# Editing a minibinder against a Bacillales monooxygenase

The surface covered by the binder lay toward the C-terminal end of the target, an antibiotic biosynthesis monooxygenase from Bacillales. It comprised a helical stretch mixing charged and aromatic side chains, a connecting loop and a β-strand.

Target sequence: MHIIHAHIHVKEEKRDAFLEEVKPLITGSQAEEGNITYRLYEDTEAPNQFVMLEEWVDQKAIDIHNETEHFKNFGKKAKDYFKQAPEVKVFAVTEQ

Starting binder, 92 residues: SAEERERRLEDFLDILLFMLMQLLSIVRTGSMSPERAQETVDKHRAEFDEVLRNNPVDTESSQAKVAEIRAAFAALEVQIKREAAALAAANQ

Predicted structure:
Amino acid sequence: MHIIHAHIHVKEEKRDAFLEEVKPLITGSQAEEGNITYRLYEDTEAPNQFVMLEEWVDQKAIDIHNETEHFKNFGKKAKDYFKQAPEVKVFAVTEQ
Amino acid sequence: SAEERERRLEDFLDILLFMLMQLLSIVRTGSMSPERAQETVDKHRAEFDEVLRNNPVDTESSQAKVAEIRAAFAALEVQIKREAAALAAANQ
Repeated sequence: MHIIHAHIHVKEEKRDAFLEEVKPLITGSQAEEGNITYRLYEDTEAPNQFVMLEEWVDQKAIDIHNETEHFKNFGKKAKDYFKQAPEVKVFAVTEQ
Repeated sequence: SAEERERRLEDFLDILLFMLMQLLSIVRTGSMSPERAQETVDKHRAEFDEVLRNNPVDTESSQAKVAEIRAAFAALEVQIKREAAALAAANQ
């Protein structure tokens, strides 16, 4: 299983547009066979700082996700919404 | 149409840059082996080169995006070499 934390910093003036545009990304990603979790959280102490918490069955599922239309459609607009490049951490989890 | 082809080029460049910046973050956090990172960079570079061979880069906007992508590739190569060297030193 792979866990991804994508830290997202959104421009204040783009908050509402971002939250609307991220909905198809979330819905589409949750519908993928290899997806376990795909949820957006916001820092309660820092408005417009989000994390996308993602859990995928394996790397192949992530590779498939990166080729989807919902990922690509969000990606081509991301520079318009983001204050800075996302900070992404990936954890390969071995079942104990 | 020429306008449609330019829009598709711009979309490809935007998506590629988005993916490279995520990859750079993953490499910087040590979340991916240098070998896997290099394979991923090589795949993206081949796709980038193919698109550029088949599509003129005639606008100021697309030229600027190409420059950003080249800088992202350069940053990735530097970071991957740093991670590979750090792993080699740790294994001595």

The binder's first helix lay across this surface, from Asp11 against target Lys76 to Thr29 against target Lys89. Loop residue Ser31 met the strand, while Arg36 and Glu68 reached in from the second and third helices.

All structures and outcomes here were computed, and none was measured. A script chose the edits, applying each set to the best design so far.

## Step 1: Phe18Leu and Ser25Met

Set against the starting design, the Phe18Leu and Ser25Met variant was predicted to bind far worse. No reliable complex emerged. Phe18 had rested on target Phe71, Phe74, Gly75 and Ala78, and Ser25 had hydrogen-bonded to the backbone of target Val88. Leucine offers less surface and methionine has no hydroxyl, so either edit could have been responsible. Both were dropped.

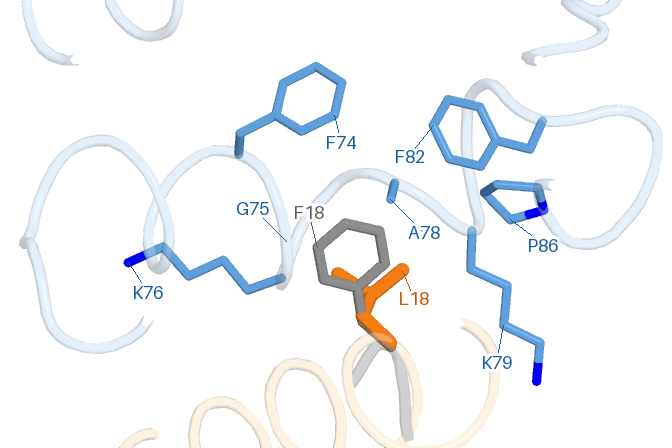
Phe18Leu, overlaid on the earlier pose near target Phe74, Gly75 and Ala78, with the old side chain gray, the new one orange and target residues blue. Here and below, any dashes link polar atoms that lie close in one sampled model; the text follows the consensus of the predictions, so the two can differ.

## Step 2: Met19Arg and Lys43Gln

In the model, Met19Arg with Lys43Gln appeared to boost binding. Met19 had only grazed target Asn66 and Phe71, whereas arginine hydrogen-bonded to the Asn66 backbone and formed a salt bridge with target Glu67. Gln43 gave up the lysine's faint contact with Glu67, and binder Ser25 gained a hydrogen bond to the target's Pro86 backbone. Arginine's reach and charge plausibly helped, though its effect was not isolated. Both edits were carried forward.

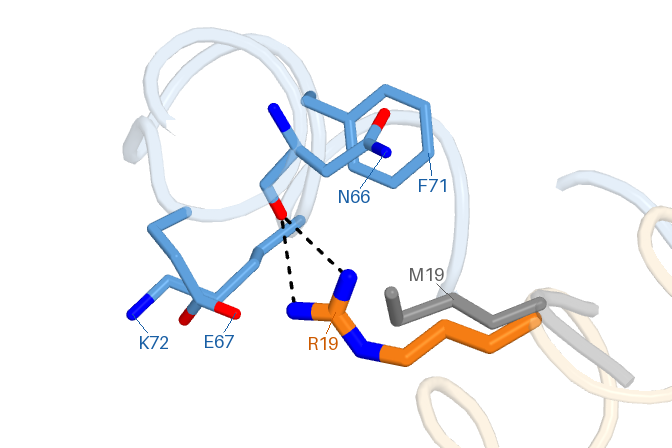
Met19Arg beside target Asn66, Glu67 and Phe71.

## Step 3: Arg19Phe and Ser31Ala

Once Arg19Phe and Ser31Ala were made, the predicted interaction was severely undermined. The binder could not be placed with confidence. Phenylalanine cannot reproduce arginine's bonds to target Asn66 and Glu67, and alanine lacks the hydroxyl of Ser31, which had bonded to the target's Val90 backbone. Their separate costs were unknown, and neither was kept.

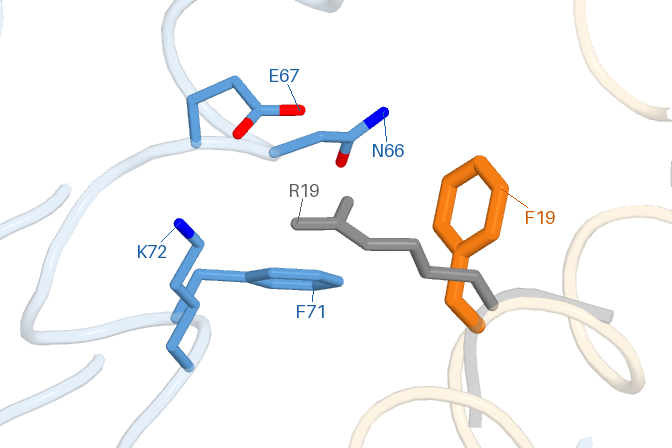
Arg19Phe near target Asn66 and Glu67.

## Step 4: Ile15Arg and Arg19Gln

I'd call Ile15Arg with Arg19Gln a heavy loser for predicted binding. The pose was again uncertain. Ile15 had lain against target Lys72 and Lys76, whose hydrocarbon stems suit a nonpolar neighbor but whose charges might repel arginine. Neutral Gln19, meanwhile, could not form a salt bridge with target Glu67. The pair was discarded.

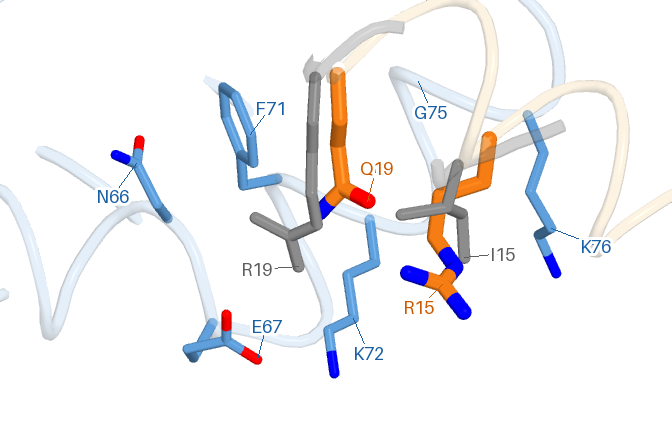
Ile15Arg and Arg19Gln with target Glu67, Lys72 and Lys76.

## Step 5: Arg36Lys, Gln43Lys and His44Lys

Compared with the best design so far, the Arg36Lys, Gln43Lys and His44Lys variant had inferior predicted binding. Arg36 had leaned on target Gln59, but the shorter lysine found no lasting partner. Neither did Lys43, and Lys44 merely brushed target Glu67. Positive charge on the second helix thus seemed insufficient by itself, and the edits were dropped.

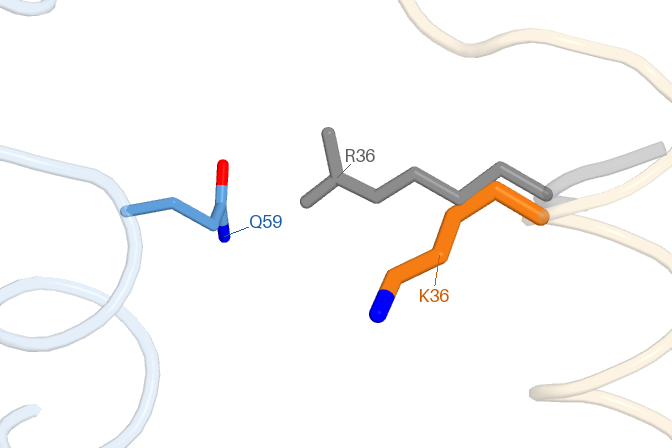
Arg36Lys near target Gln59.

## Step 6: Ile15Gln, Ser31Asp and Arg36Leu

Together, Ile15Gln, Ser31Asp and Arg36Leu appeared to compromise modelled binding badly. No dependable pose remained. The edits replaced the nonpolar partner of target Lys72 and Lys76, the hydrogen-bond partner of target Val90 and the long side chain reaching target Gln59. Aspartate, unlike serine, normally cannot donate a side-chain hydrogen bond, but the loss could not be assigned to one edit. None was retained.

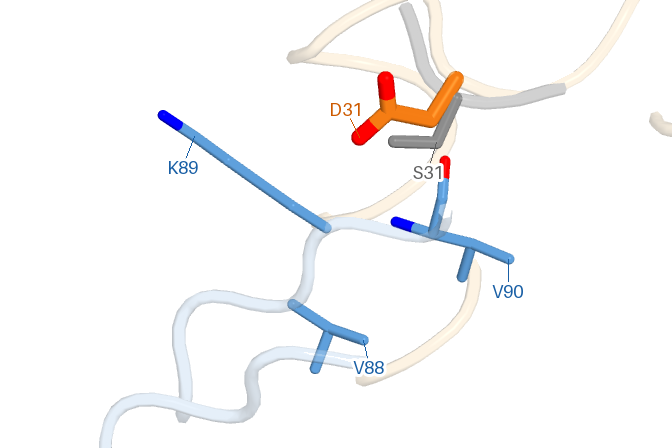
Ser31Asp, overlaid on the earlier pose beside target Val88, Lys89 and Val90.

## Step 7: Phe18Leu and Arg36Lys

With Phe18Leu and Arg36Lys in place, the computed interaction was greatly weakened. The model found no convincing placement, and both edits were dropped. Lys36 had been compatible with a pose in step 5, whereas both variants carrying Leu18 lacked one. This suggested, without proving, that the patch around target Phe71, Gly75 and Ala78 needed the broad aromatic ring.

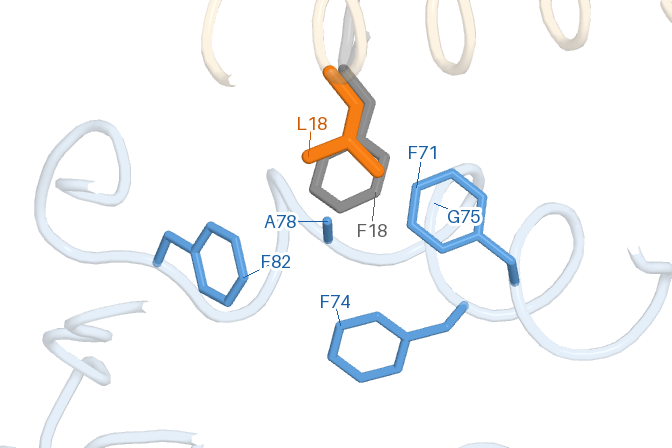
Phe18Leu with target Phe71, Gly75 and Ala78.

## Step 8: Arg36Glu

Arg36Glu counted as a loser for predicted binding. The contact with target Gln59 disappeared, as did the bond from binder Ser25 to the target's Pro86 backbone. This single edit showed that position 36 mattered. Glutamate is shorter, and its charge may have been unwelcome near target Asp63, arginine's salt-bridge partner in the starting design. Arg36 stayed.

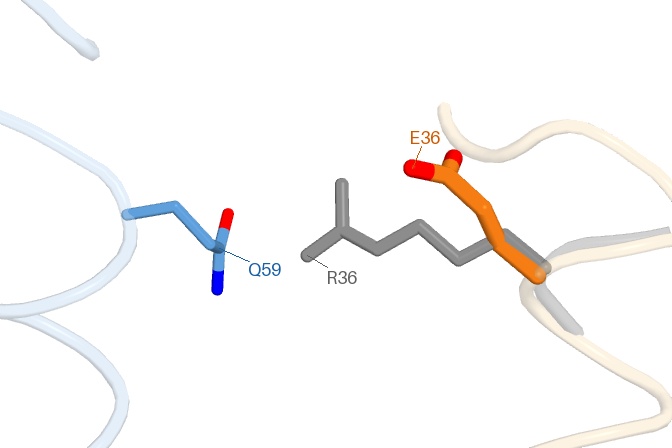
Arg36Glu near target Gln59.

## Step 9: Arg36Val and Glu68Asp

Against the best design so far, the Arg36Val and Glu68Asp variant was computed to be far inferior. Val36 no longer reached target Gln59, and Asp68 lost the salt bridge to target Lys79. Aspartate keeps glutamate's charge but is one carbon shorter, so reach probably mattered at both positions. Neither edit was kept.

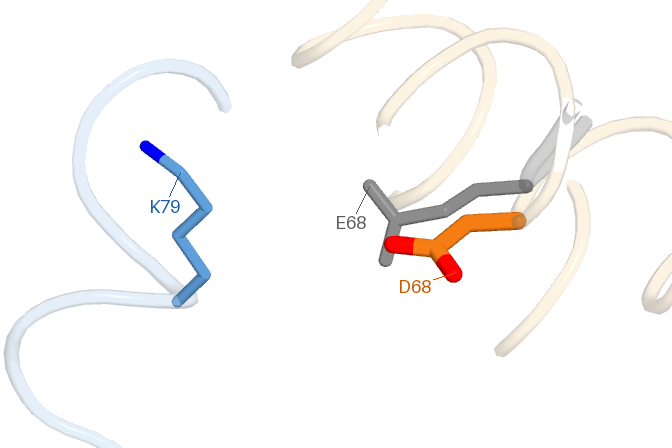
Glu68Asp near target Lys79.

## Step 10: Thr29Asn

According to the prediction, Thr29Asn appeared to improve binding. Both residues hydrogen-bonded to the target's Val88 backbone and rested on target Lys89. Elsewhere, binder Gln22 regained contact with Val88, while Ser25 lost its bond to target Pro86. The amide may have fitted the strand better, although the contacts did not clearly explain the gain. Asn29 was carried forward.

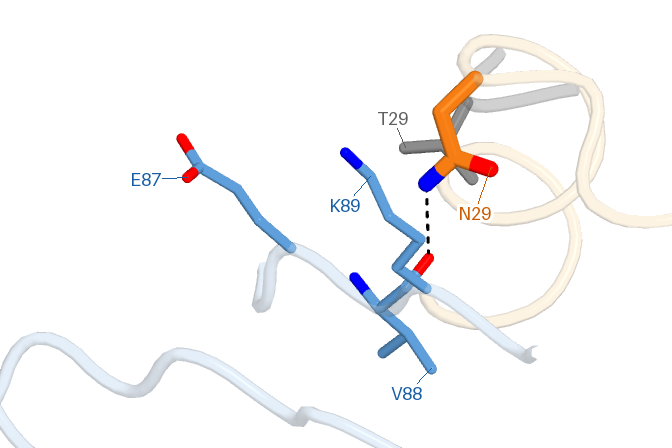
Thr29Asn beside target Val88 and Lys89.

## Step 11: Ile26Leu and Asn29Tyr

After Ile26Leu and Asn29Tyr were introduced, the modelled interaction was weakened. Leu26 retained target Val88 but lost Val90. Tyr29 lay against target Glu87 and Lys89 without the backbone bond to Val88, and binder Phe18 slipped off target Phe74. The ring's added contact apparently did not repay these losses, so both edits were dropped.

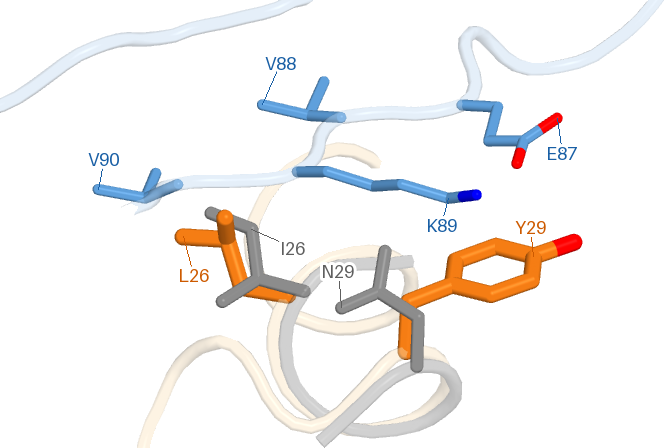
Asn29Tyr and Ile26Leu along target Glu87 to Val90.

## Step 12: Asp11Gln and Ile15Tyr

I'd rate Asp11Gln with Ile15Tyr a major setback for predicted binding. Gln11 still touched target Lys76 but lost the salt bridge. Tyr15 left Lys76, contacted target Phe71 and Lys72, and bonded to the target's Asn66 backbone. Binder Arg19 stayed nearby but lost its bonds to Asn66 and Glu67, perhaps displaced by the tyrosine, and Phe18 lost target Phe74. The pair was discarded.

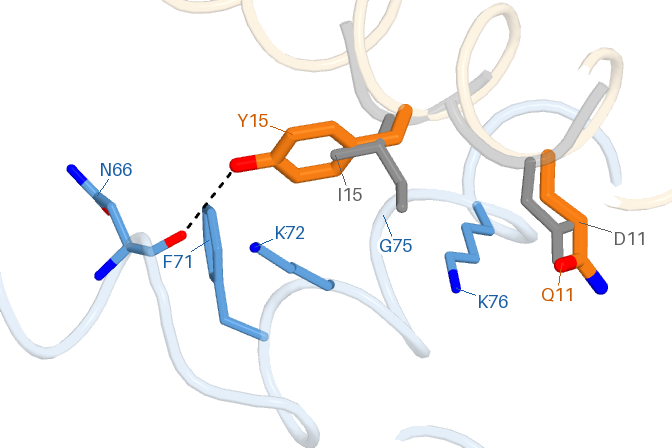
Ile15Tyr and Asp11Gln with target Asn66, Phe71, Lys72 and Lys76.

## Step 13: Ser31Lys

The Ser31Lys variant was predicted to bind far less well than the best design so far. Lysine touched target Val90 and Phe91, but serine's hydrogen bond to the Val90 backbone vanished. Since nothing else was edited, a small hydroxyl-bearing residue seemed to suit this spot, consistent with the earlier alanine and aspartate variants. Ser31 remained.

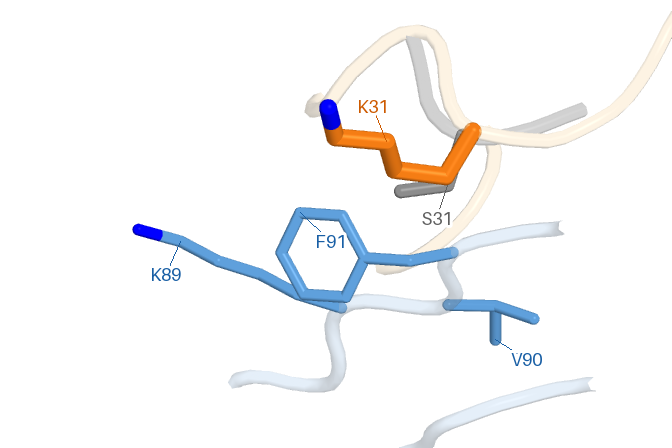
Ser31Lys beside target Val90 and Phe91.

## Step 14: Asp11His

In the calculation, Asp11His appeared to compromise binding severely. Histidine still lay against target Lys76 but formed no salt bridge, and a new contact between binder Arg19 and target Phe71 did not compensate. As with Gln11, touching the lysine seemed a poor substitute for pairing with its charge. Asp11 was retained.

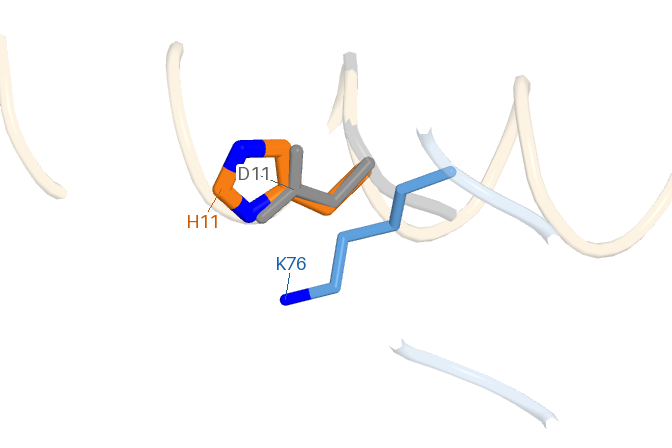
Asp11His beside target Lys76.

## Step 15: Phe18Asn, Gln22Ile and Glu68Trp

Once Phe18Asn, Gln22Ile and Glu68Trp were made, the expected interaction was much weaker. Phe18 had covered target Phe71, Phe74, Gly75, Ala78 and Phe82, whereas the small, polar asparagine kept only Gly75. Ile22 preserved contact with target Val88, and Trp68 touched target Lys79 without a salt bridge. Binder Arg19 also came near the like-charged target Lys72. Several losses probably combined, and all the edits were dropped.

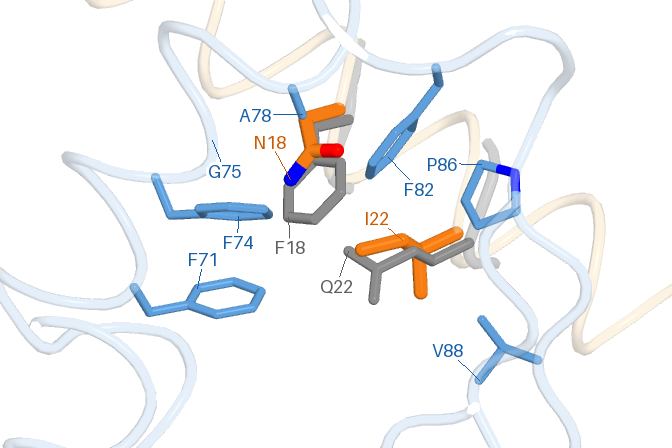
Phe18Asn and Gln22Ile with target Phe71, Phe74, Gly75 and Val88.

## Step 16: Arg19Ser and Ile26Met

I'd judge Arg19Ser with Ile26Met a large loss for predicted binding. Short, uncharged Ser19 made none of arginine's bonds to target Asn66 and Glu67, and binder Ser25 lost contact with target Glu87. Met26 covered target Val88 and Val90 as isoleucine had, making position 19 the likelier cause. This variant was not carried forward.

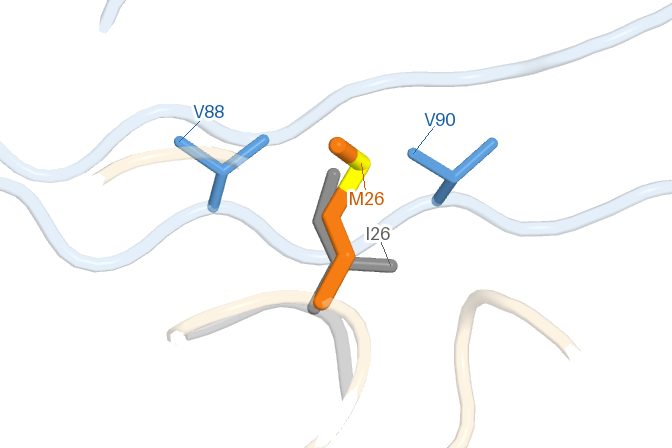
Ile26Met against target Val88 and Val90.

## Step 17: Asn29Ala

Beside the best design so far, the Asn29Ala variant showed far inferior computed binding. Alanine only skimmed target Val88 and Lys89, the backbone hydrogen bond disappeared, and binder Gln22 came away from Val88. A methyl group was presumably too short and too nonpolar to hold the strand, so Asn29 stayed.

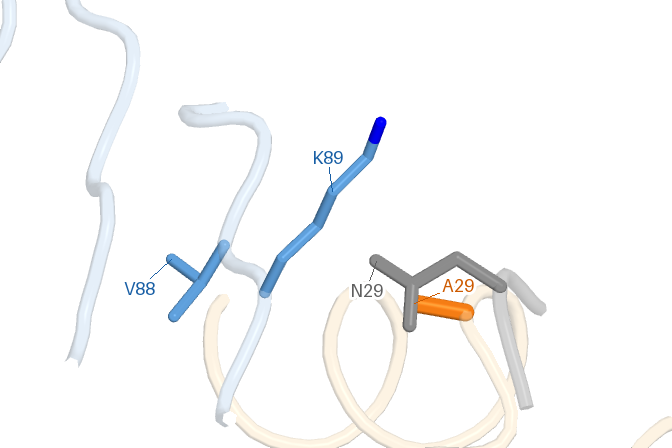
Asn29Ala near target Val88 and Lys89.

## Step 18: Asn29Val

By the model's estimate, Asn29Val appeared to damage binding heavily. Valine maintained contact with target Lys89, yet the hydrogen bond to target Val88 was lost, as was binder Gln22's contact there. Valine resembles the original threonine in shape but lacks its hydroxyl, which pointed to hydrogen bonding as the important feature. The edit was dropped.

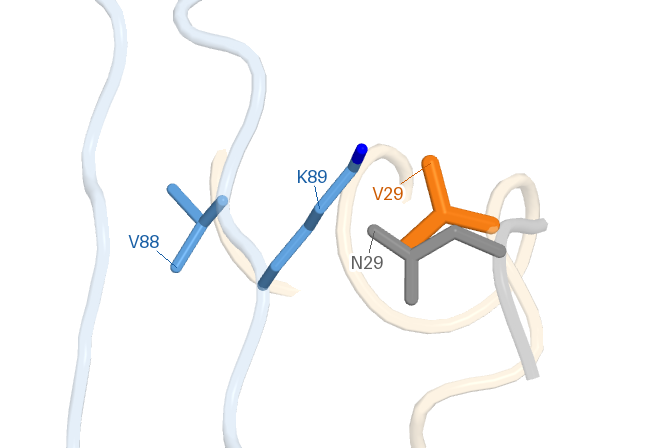
Asn29Val near target Val88 and Lys89.

## Step 19: Asp14Asn, Leu17Trp and Ile26Met

Once Asp14Asn, Leu17Trp and Ile26Met were made, the predicted interaction was strengthened. Asp14 had simply touched target Lys76, while asparagine, whose amide can donate a hydrogen bond, also bonded to its backbone. Trp17 lay against target Lys79, which leucine had scarcely reached, and Met26 kept target Val88 and Val90. Binder Met21 gained contact with target Pro86, and Ser31 with target Lys89. No edit could be credited alone, and all were kept.

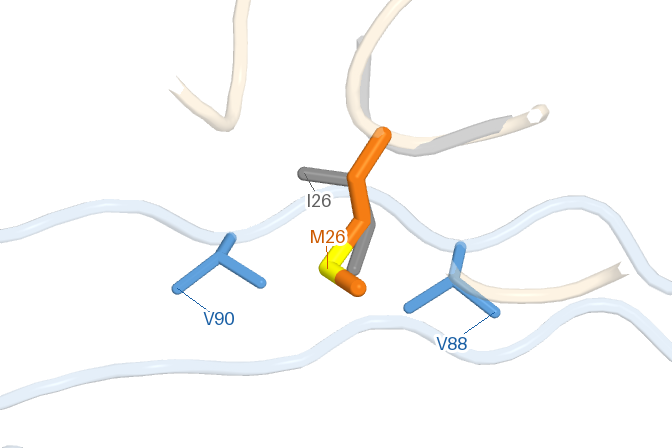
Ile26Met against target Val88 and Val90.

## The final design

The best design overall carried Asp14Asn, Leu17Trp, Met19Arg, Ile26Met, Thr29Asn and Lys43Gln. It was predicted to bind far better than the start, with a confidently modelled interface in which Arg36 again paired with target Asp63.

Final sequence: SAEERERRLEDFLNILWFRLMQLLSMVRNGSMSPERAQETVDQHRAEFDEVLRNNPVDTESSQAKVAEIRAAFAALEVQIKREAAALAAANQ

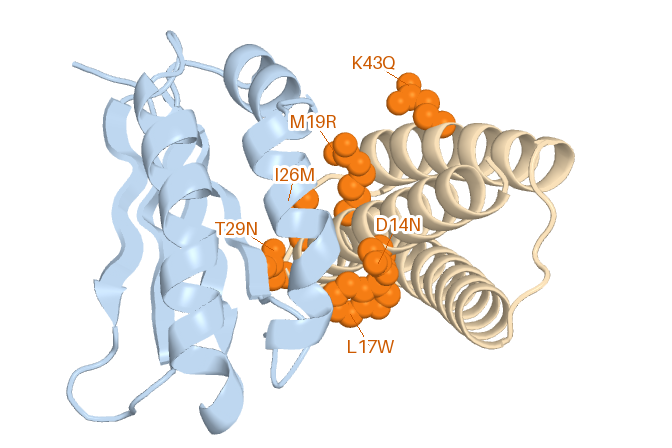
The final complex, with the target pale blue, the binder pale orange and side chains differing from the start as orange spheres.

## What this target wants from a binder

The predictions favor an aromatic center, with binder Phe18 covering the patch around target Phe71, Phe74 and Phe82. Smaller replacements fared poorly, though always alongside other edits. Nonpolar Ile15 against target Lys72 and Lys76, Met21 against the loop, and isoleucine or methionine at binder position 26 against target Val88 and Val90 extend that contact. Asn14 and Trp17 are supported only as part of a group.

Along the target strand, the predictions favor compact polar side chains that bond to backbone: binder Ser25 and Asn29 to Val88, and Ser31 to Val90. On the target helices, they favor complementary charges with enough reach: binder Asp11 for Lys76, Arg19 for Glu67, Arg36 near Gln59 and Asp63, and Glu68 for Lys79.

They weigh against shortening, neutralizing or reversing those charged side chains, placing polar or bulky residues at binder position 15, and trading a backbone hydrogen bond for mere contact.